The target was a DUF6876 domain-containing protein from Crenothrix polyspora, and the sequence used may represent one domain of it. The site comprised a helical surface and the loops and strand residues beside it.

Target sequence: MTTELTTAILSTPQGAGSNPALDDDEKQPRRLTSEQLTHELRQYTGSENWYRHGLNRKMHYTDGIKFFAENGGEQGAYWLLDLIATDTWQLLKKEAFLMVSITVKDNKADCVVDDGNGRVIKTSHITYTDLQAGIWKFYLTGDILLLPGEY

Starting design, a 90-residue minibinder: SERRRRVEAEAERLGRIIITRFIRKLEASGPEHYESYLEQLEERIRPFVRFVADEQGFEGYGFELEEEARLEDGKRRWKIDLEVTLTEPQ

Here is the predicted structure of the unmutated complex.
Amino acid sequence: MTTELTTAILSTPQGAGSNPALDDDEKQPRRLTSEQLTHELRQYTGSENWYRHGLNRKMHYTDGIKFFAENGGEQGAYWLLDLIATDTWQLLKKEAFLMVSITVKDNKADCVVDDGNGRVIKTSHITYTDLQAGIWKFYLTGDILLLPGEY
Amino acid sequence: SERRRRVEAEAERLGRIIITRFIRKLEASGPEHYESYLEQLEERIRPFVRFVADEQGFEGYGFELEEEARLEDGKRRWKIDLEVTLTEPQ
């Protein structure tokens, strides 16, 4: 069905100057770009709150991780938190510190888990994702998932 | 046992959270990605079911996914059901 898009809200020009949006509330862009997401994550240098993961109640995550989960991809990136909480979590049985690096390119991703010192522990491949292109890094240590800037 | 069945049912309930998020991505994607996405769903459910088995003290685990699709208003809509099987320790 070729319908006229009912997404006129999504097609509102950004940065065109016809109606300068000085506040996210006014425009409500559907999704941050890779550059915008990177910029926002750099603002997290500590966390005031700890949130409990819904599928693994032993794992907590920070304000910065919550922001990533809410703003990664079109519908959020809680699926990645789910994978970390259930699969990467098991590696803590033998490791004190884990770094998760997700490299996204051309809607594909490679996930590398290492010990924080370059010793690769696990790799996996994601054949399709709408997560923003770039390299996204997370620390998992103790019972907390956090951004490197929050460590 | 009664406990096993209760844990299986709870895992199926929680696993629907994963499935619901996945269906949103699946329905937003093009048809050329459907096979890859369905394979990815299995890879996301497997660690969760394994996690449940480990946390609850079961020695084995399995699951089955049953997918149905139908057209609704020119768009493909998916229904995906999860059945979890856990094995008691010997």

All structures and binding changes described here were computed, and none was measured in the laboratory.

The starting design met the target with two helices. On the first, binder L14 and I18 lay against target L55, while R21 and K25 packed on target Y78 and W79 and formed salt bridges with D82 and D130, respectively. The second ran from target T127 and Y128, past W79, T86 and D87, to K58, which paired with binder E55. All mutations below were in the binder.

The predicted affinity class for F48Y with F51V was severely compromised. In the second helix, F48 had packed on target L55 and T86, and F51 on target N56 and T86. The variant had no reliable pose, so its contacts could not be read. An added hydroxyl or the loss of a ring could have disturbed this patch, but the two effects were not separable.

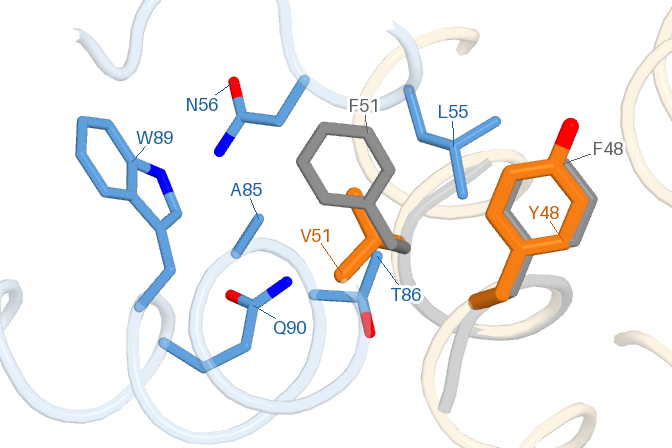
F48Y and F51V overlaid on the earlier pose near target L55, N56 and T86, with old side chains in gray, new ones in orange and target residues in blue. These views use one predicted model apiece and draw its polar contacts as dashes; the text goes by what most predictions agree on, which may be fewer bonds.

F51Q was classified as strongly affinity-reducing in the prediction. It again left the binder without a dependable placement. Because this mutation stood alone, it suggested that a flexible, polar amide could not replace the phenyl ring against target N56 and T86.

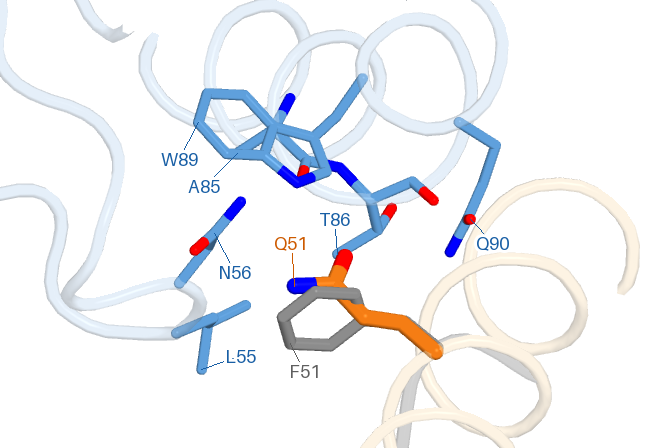
F51Q overlaid on the earlier pose beside target N56, T86 and W89.

Computational scoring placed H33W with P47N below the best design so far, still the starting sequence. Binder H33 had rested on target Y128, and P47 on target T86 and D87. No trustworthy pose emerged, leaving it unclear whether the bulkier ring or the polar asparagine was responsible.

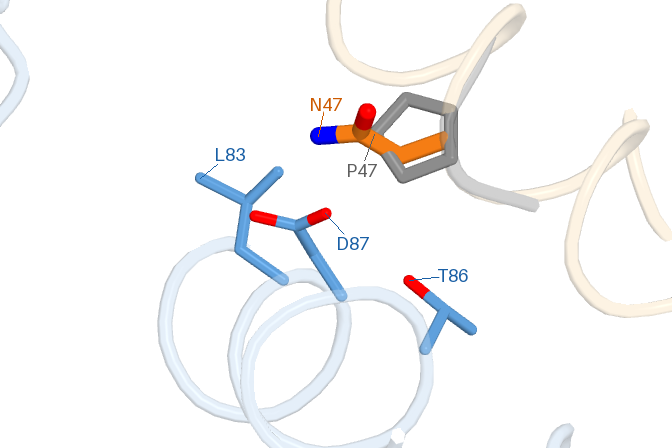
P47N overlaid on the earlier pose near target L83, T86 and D87.

Variant P47Y behaved as a greatly improved binder in the model. Where proline had touched target T86 and D87, tyrosine packed on L83 and D87. The pose shifted: binder S36 gained a hydrogen bond to the target Y128 backbone, while the K25 salt bridge to target D130 and the Q40 hydrogen bond to target T127 disappeared. The ring probably covered the hydrophobic leucine better, and removing a proline may also have regularized the second helix. P47Y was carried forward.

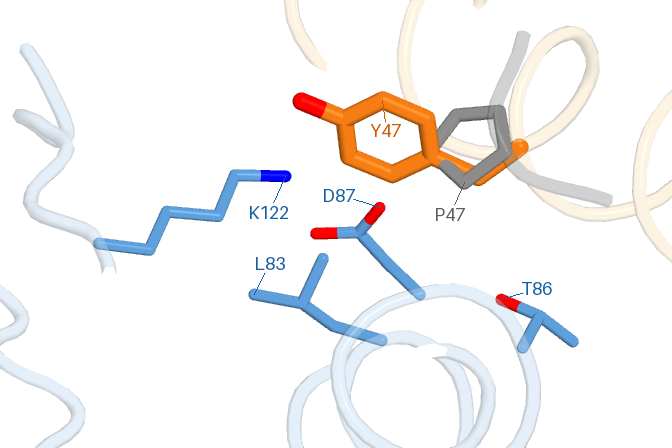
P47Y with target L83, T86, D87 and K122.

Our model estimated that D81E did not appreciably change binding. Neither acid at this binder strand position made a lasting target contact. Elsewhere, binder R24 gained packing on target Q75, without evident benefit, and the mutation was not retained.

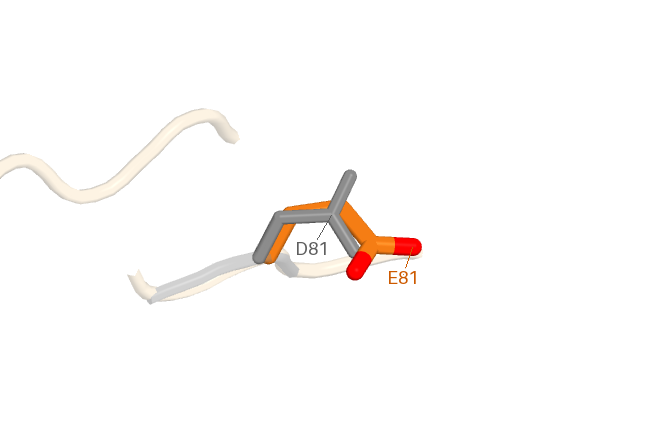
D81E, with no target residue close enough to be drawn.

With the best design so far as the baseline, R24H lowered predicted affinity. Both arginine and histidine only grazed target Q75 from the first helix, although the pose moved and binder A28 came to rest on Q75. These contacts did not explain the decline.

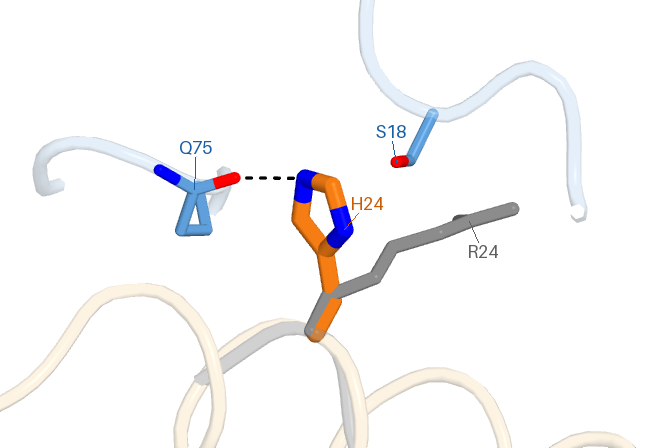
R24H near target S18 and Q75, with the old binder overlaid on the new pose.

The computed affinity class for K25M with S29A was improved. Binder K25, which had already lost its salt bridge, packed only on target W79, whereas methionine contacted both W79 and Q75. An uncharged, flexible side chain plausibly suited the tryptophan surface better than an unpaired charge. Position 29, in a binder loop, made no stable contact as either residue, but its contribution was not tested separately. Both mutations joined P47Y in the best design so far.

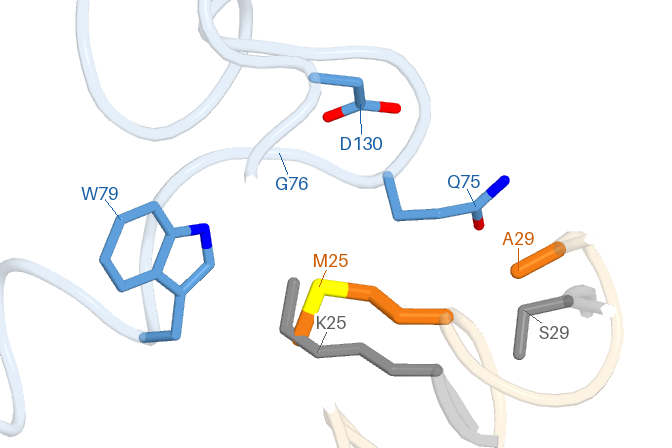
K25M and S29A with target Q75, G76, W79 and D130.

The prediction classified R24K as affinity-neutral. In a shifted pose, lysine packed on target Q75, which arginine had only brushed. Together with R24H, this suggested that a long, basic side chain suited the position, with little to gain from closer contact. Arginine was kept.

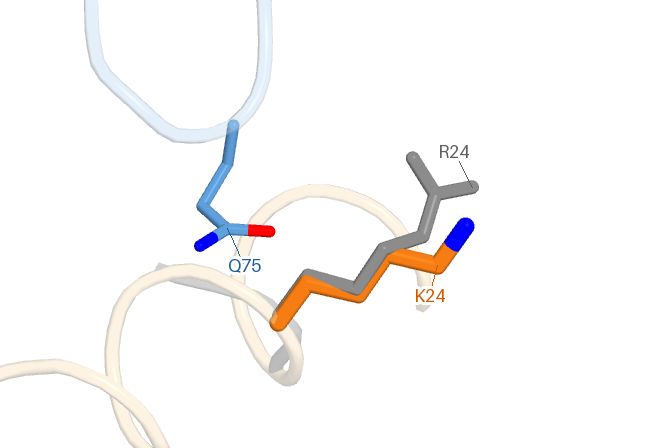
R24K beside target Q75, with the old binder overlaid on the new pose.

S36H was computed to fall below the best design so far. Serine had hydrogen-bonded to target T127 and the Y128 backbone. Histidine kept the first bond and packed on both residues, but lost the second. Distant packing also disappeared, between binder I17, F48 and F51 and target L55, T86 and W89, respectively. The larger ring may have fitted too tightly against this loop for the rest of the binder to settle.

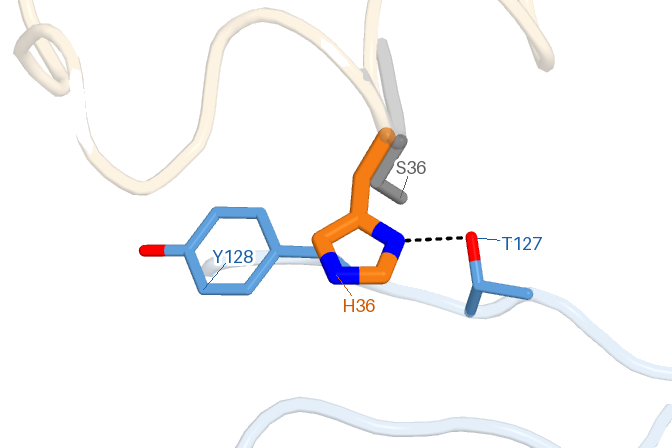
S36H against target T127 and Y128.

Variant Q56F was modelled as equivalent to the best design so far. Although it lay in the second helix, binder position 56 formed no persistent target contact with either side chain. The added ring apparently had nothing to pack against and was not adopted.

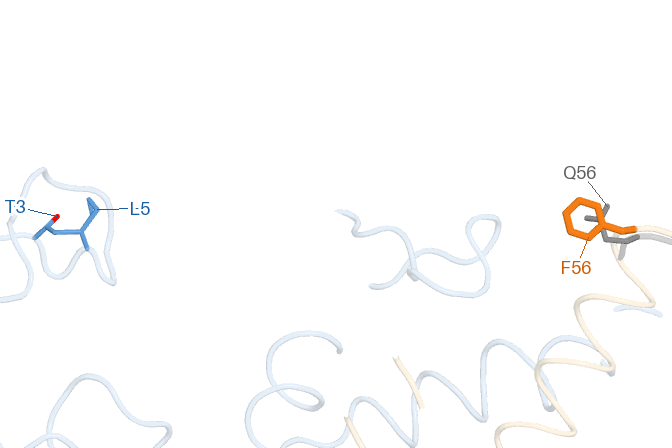
Q56F with target T3 and L5.

Our model estimated that E10R left binding essentially unchanged. Glutamate at this first-helix position had no stable partner, and arginine only skimmed target R57 after a shift in pose. The position was probably too peripheral for charge reversal to matter, and glutamate remained.

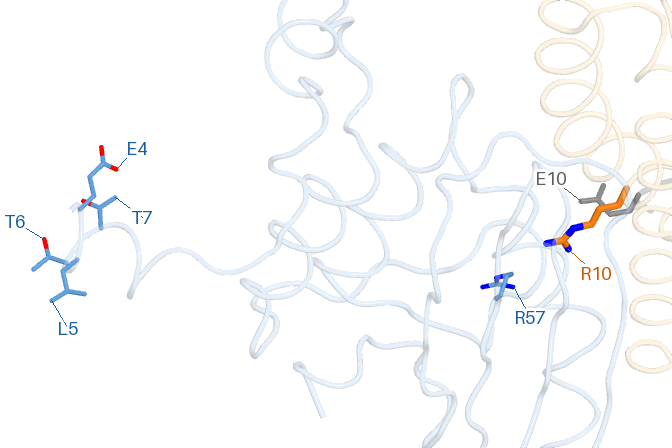
E10R near target E4, L5, T6, T7 and R57.

Relative to the best design so far, Q40A with R44G sharply lowered predicted affinity. By this stage, binder Q40 hydrogen-bonded to the target Y128 backbone, and R44 packed on target W79 and L83. Neither replacement held a contact. The pose shifted, binder S36 lost both hydrogen bonds, and I17 left target L55. Loss of the glutamine bond and a helix loosened by glycine were both possible causes.

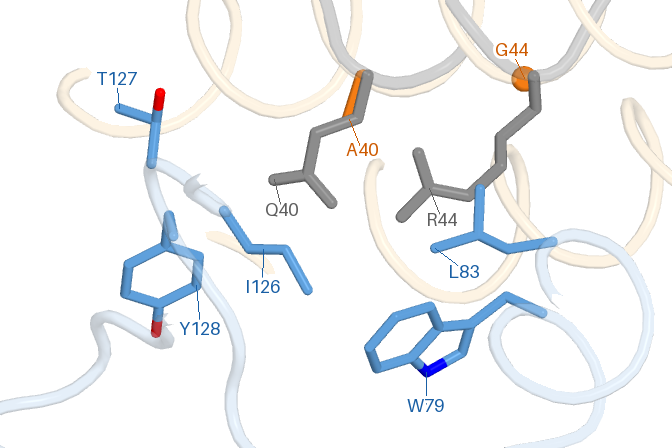
Q40A and R44G with target W79, L83, I126, T127 and Y128.

The expected affinity class for R6W was unaltered. Neither residue engaged the target consistently from this position early in the first helix. Binder F51 lost its packing on target W89, suggesting that this one contact was dispensable. The mutation was set aside.

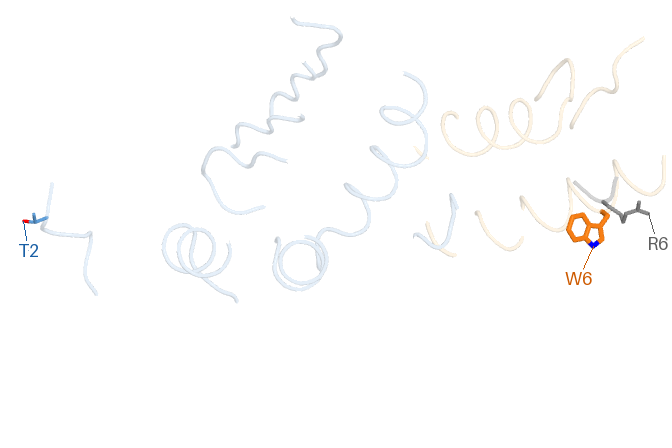
R6W with target T2.

R6I with R21V was predicted to be affinity-reducing. Position 6 again had no lasting contact. Binder R21 had packed on target Y78 and D82 and formed a salt bridge with D82, whereas the short valine only grazed target W79. Binder Y47 and F51 also lost packing on target L83 and W89, respectively. Since position 6 had tolerated tryptophan, R21V was the likelier cause, although it was not tested alone.

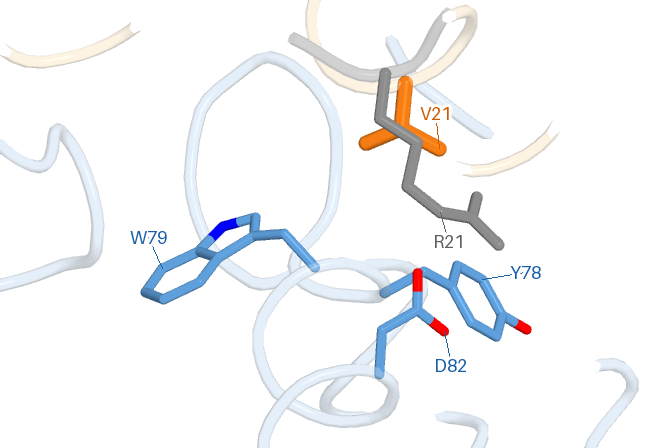
R21V beside target Y78, W79 and D82.

Computational scoring put Q40E far below the best design so far. Glutamate gave up the hydrogen bond to the target Y128 backbone, instead packing on I126 and T127 and bonding to T127 through both backbone and side chain. Meanwhile, binder S36 lost its bond to T127, and binder I17 and F22 lost contact with target L55 and W79, respectively. Glutamate lacks the amide's hydrogen-bond donor and is costly to bury, which may have outweighed its new contacts.

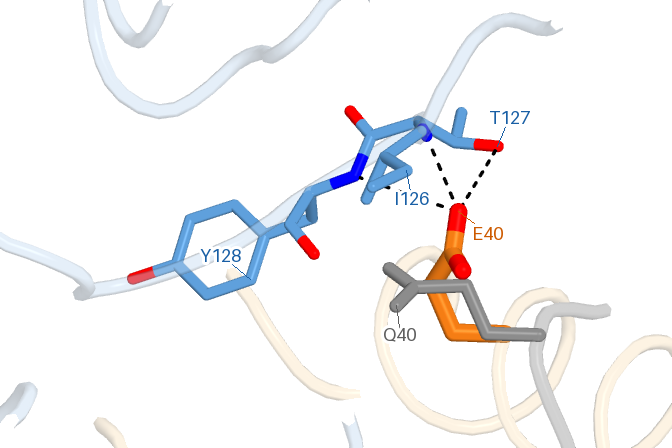
Q40E against target I126, T127 and Y128.

In the model, variant R21K with Y37I behaved much like the best design so far. Lysine preserved the salt bridge to target D82 and packing on Y78, and isoleucine packed on target Y128 as tyrosine had. In the shifted pose, binder M25 exchanged target Q75 for Y128, S36 packed on target T127 and bonded to it through its own backbone instead, and I17 left target L55. A positive charge at 21 and a hydrophobic group at 37 appeared sufficient, but the pair was not retained.

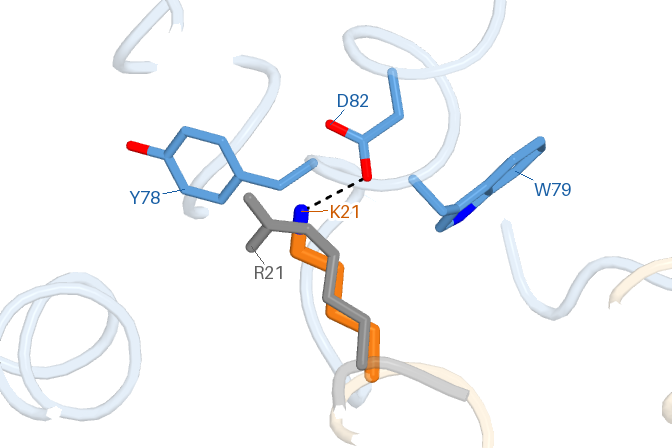
R21K beside target Y78, W79 and D82.

Our model estimated that R44A boosted binding. Arginine had packed on target W79 and L83, while alanine made only marginal contact with L83, and binder R21 gained packing on W79. Removing a bulky charge from this hydrophobic surface may have let neighboring side chains settle while preserving the helix. The earlier decline with Q40A and R44G therefore probably reflected the missing glutamine or the glycine, rather than the missing arginine. R44A was carried forward.

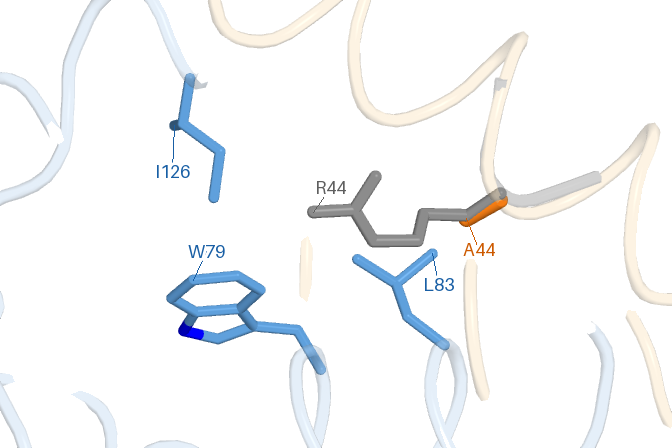
R44A with target W79, L83 and I126.

Against this updated baseline, F51L greatly lowered predicted affinity. Leucine packed on the same target residues as phenylalanine, N56, T86 and W89, so the contacts alone did not account for the loss. Taken with the glutamine and valine variants, the result suggested a need for the broad, flat ring beyond simple hydrophobicity. Phenylalanine was kept.

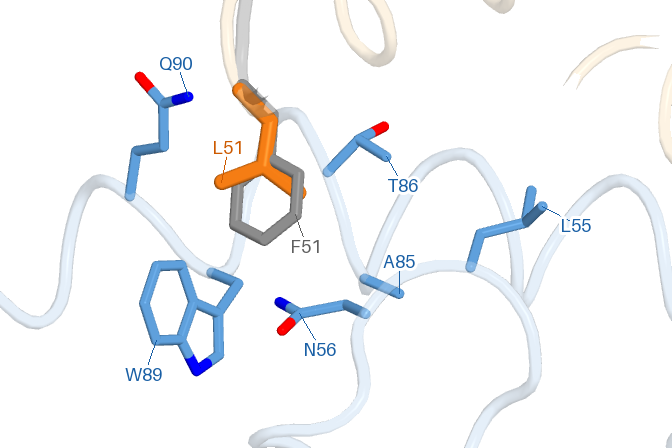
F51L near target N56, T86 and W89, with the old binder overlaid on the new pose.

The best design overall carried K25M, S29A, R44A and P47Y. It was predicted to bind far better than the starting design, with a confidently modelled interface.

Final sequence: SERRRRVEAEAERLGRIIITRFIRMLEAAGPEHYESYLEQLEEAIRYFVRFVADEQGFEGYGFELEEEARLEDGKRRWKIDLEVTLTEPQ

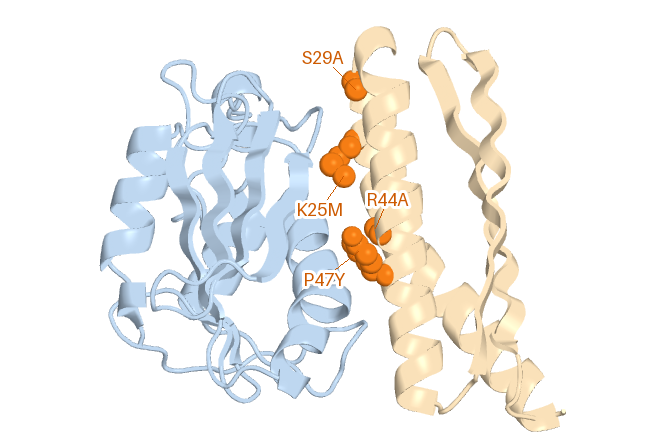
The final complex, with the target in pale blue, the binder in pale orange and side chains that differ from the start as orange spheres.

Overall, the predictions favored hydrophobic coverage of the target's helical surface, flanked by specific polar contacts. They favored phenylalanine at binder position 51 against target N56 and T86, tyrosine at 47 over L83 and D87, and a small alanine at 44. Methionine at 25, introduced together with S29A, covered target Q75 and W79. Binder I18 and F48 on target L55, F22 on W79, and the E55 salt bridge to K58 also featured in the interface, though none was tested individually.

Among polar contacts, the predictions favored a long, positive residue at binder position 21 to pair with target D82, and arginine or lysine at 24 beside Q75. At the target T127 and Y128 loop, they favored neutral hydrogen-bonding side chains, serine at 36 and glutamine at 40, with tyrosine or isoleucine packing from 37. They disfavored smaller or polar replacements at 51, proline at 47, an acid at 40 and histidine at 24 or 36, and gave grounds for caution about glycine at 44 and valine at 21. Mutations at binder positions 6, 10, 56 and 81, which had little or no target contact, offered no predicted gain.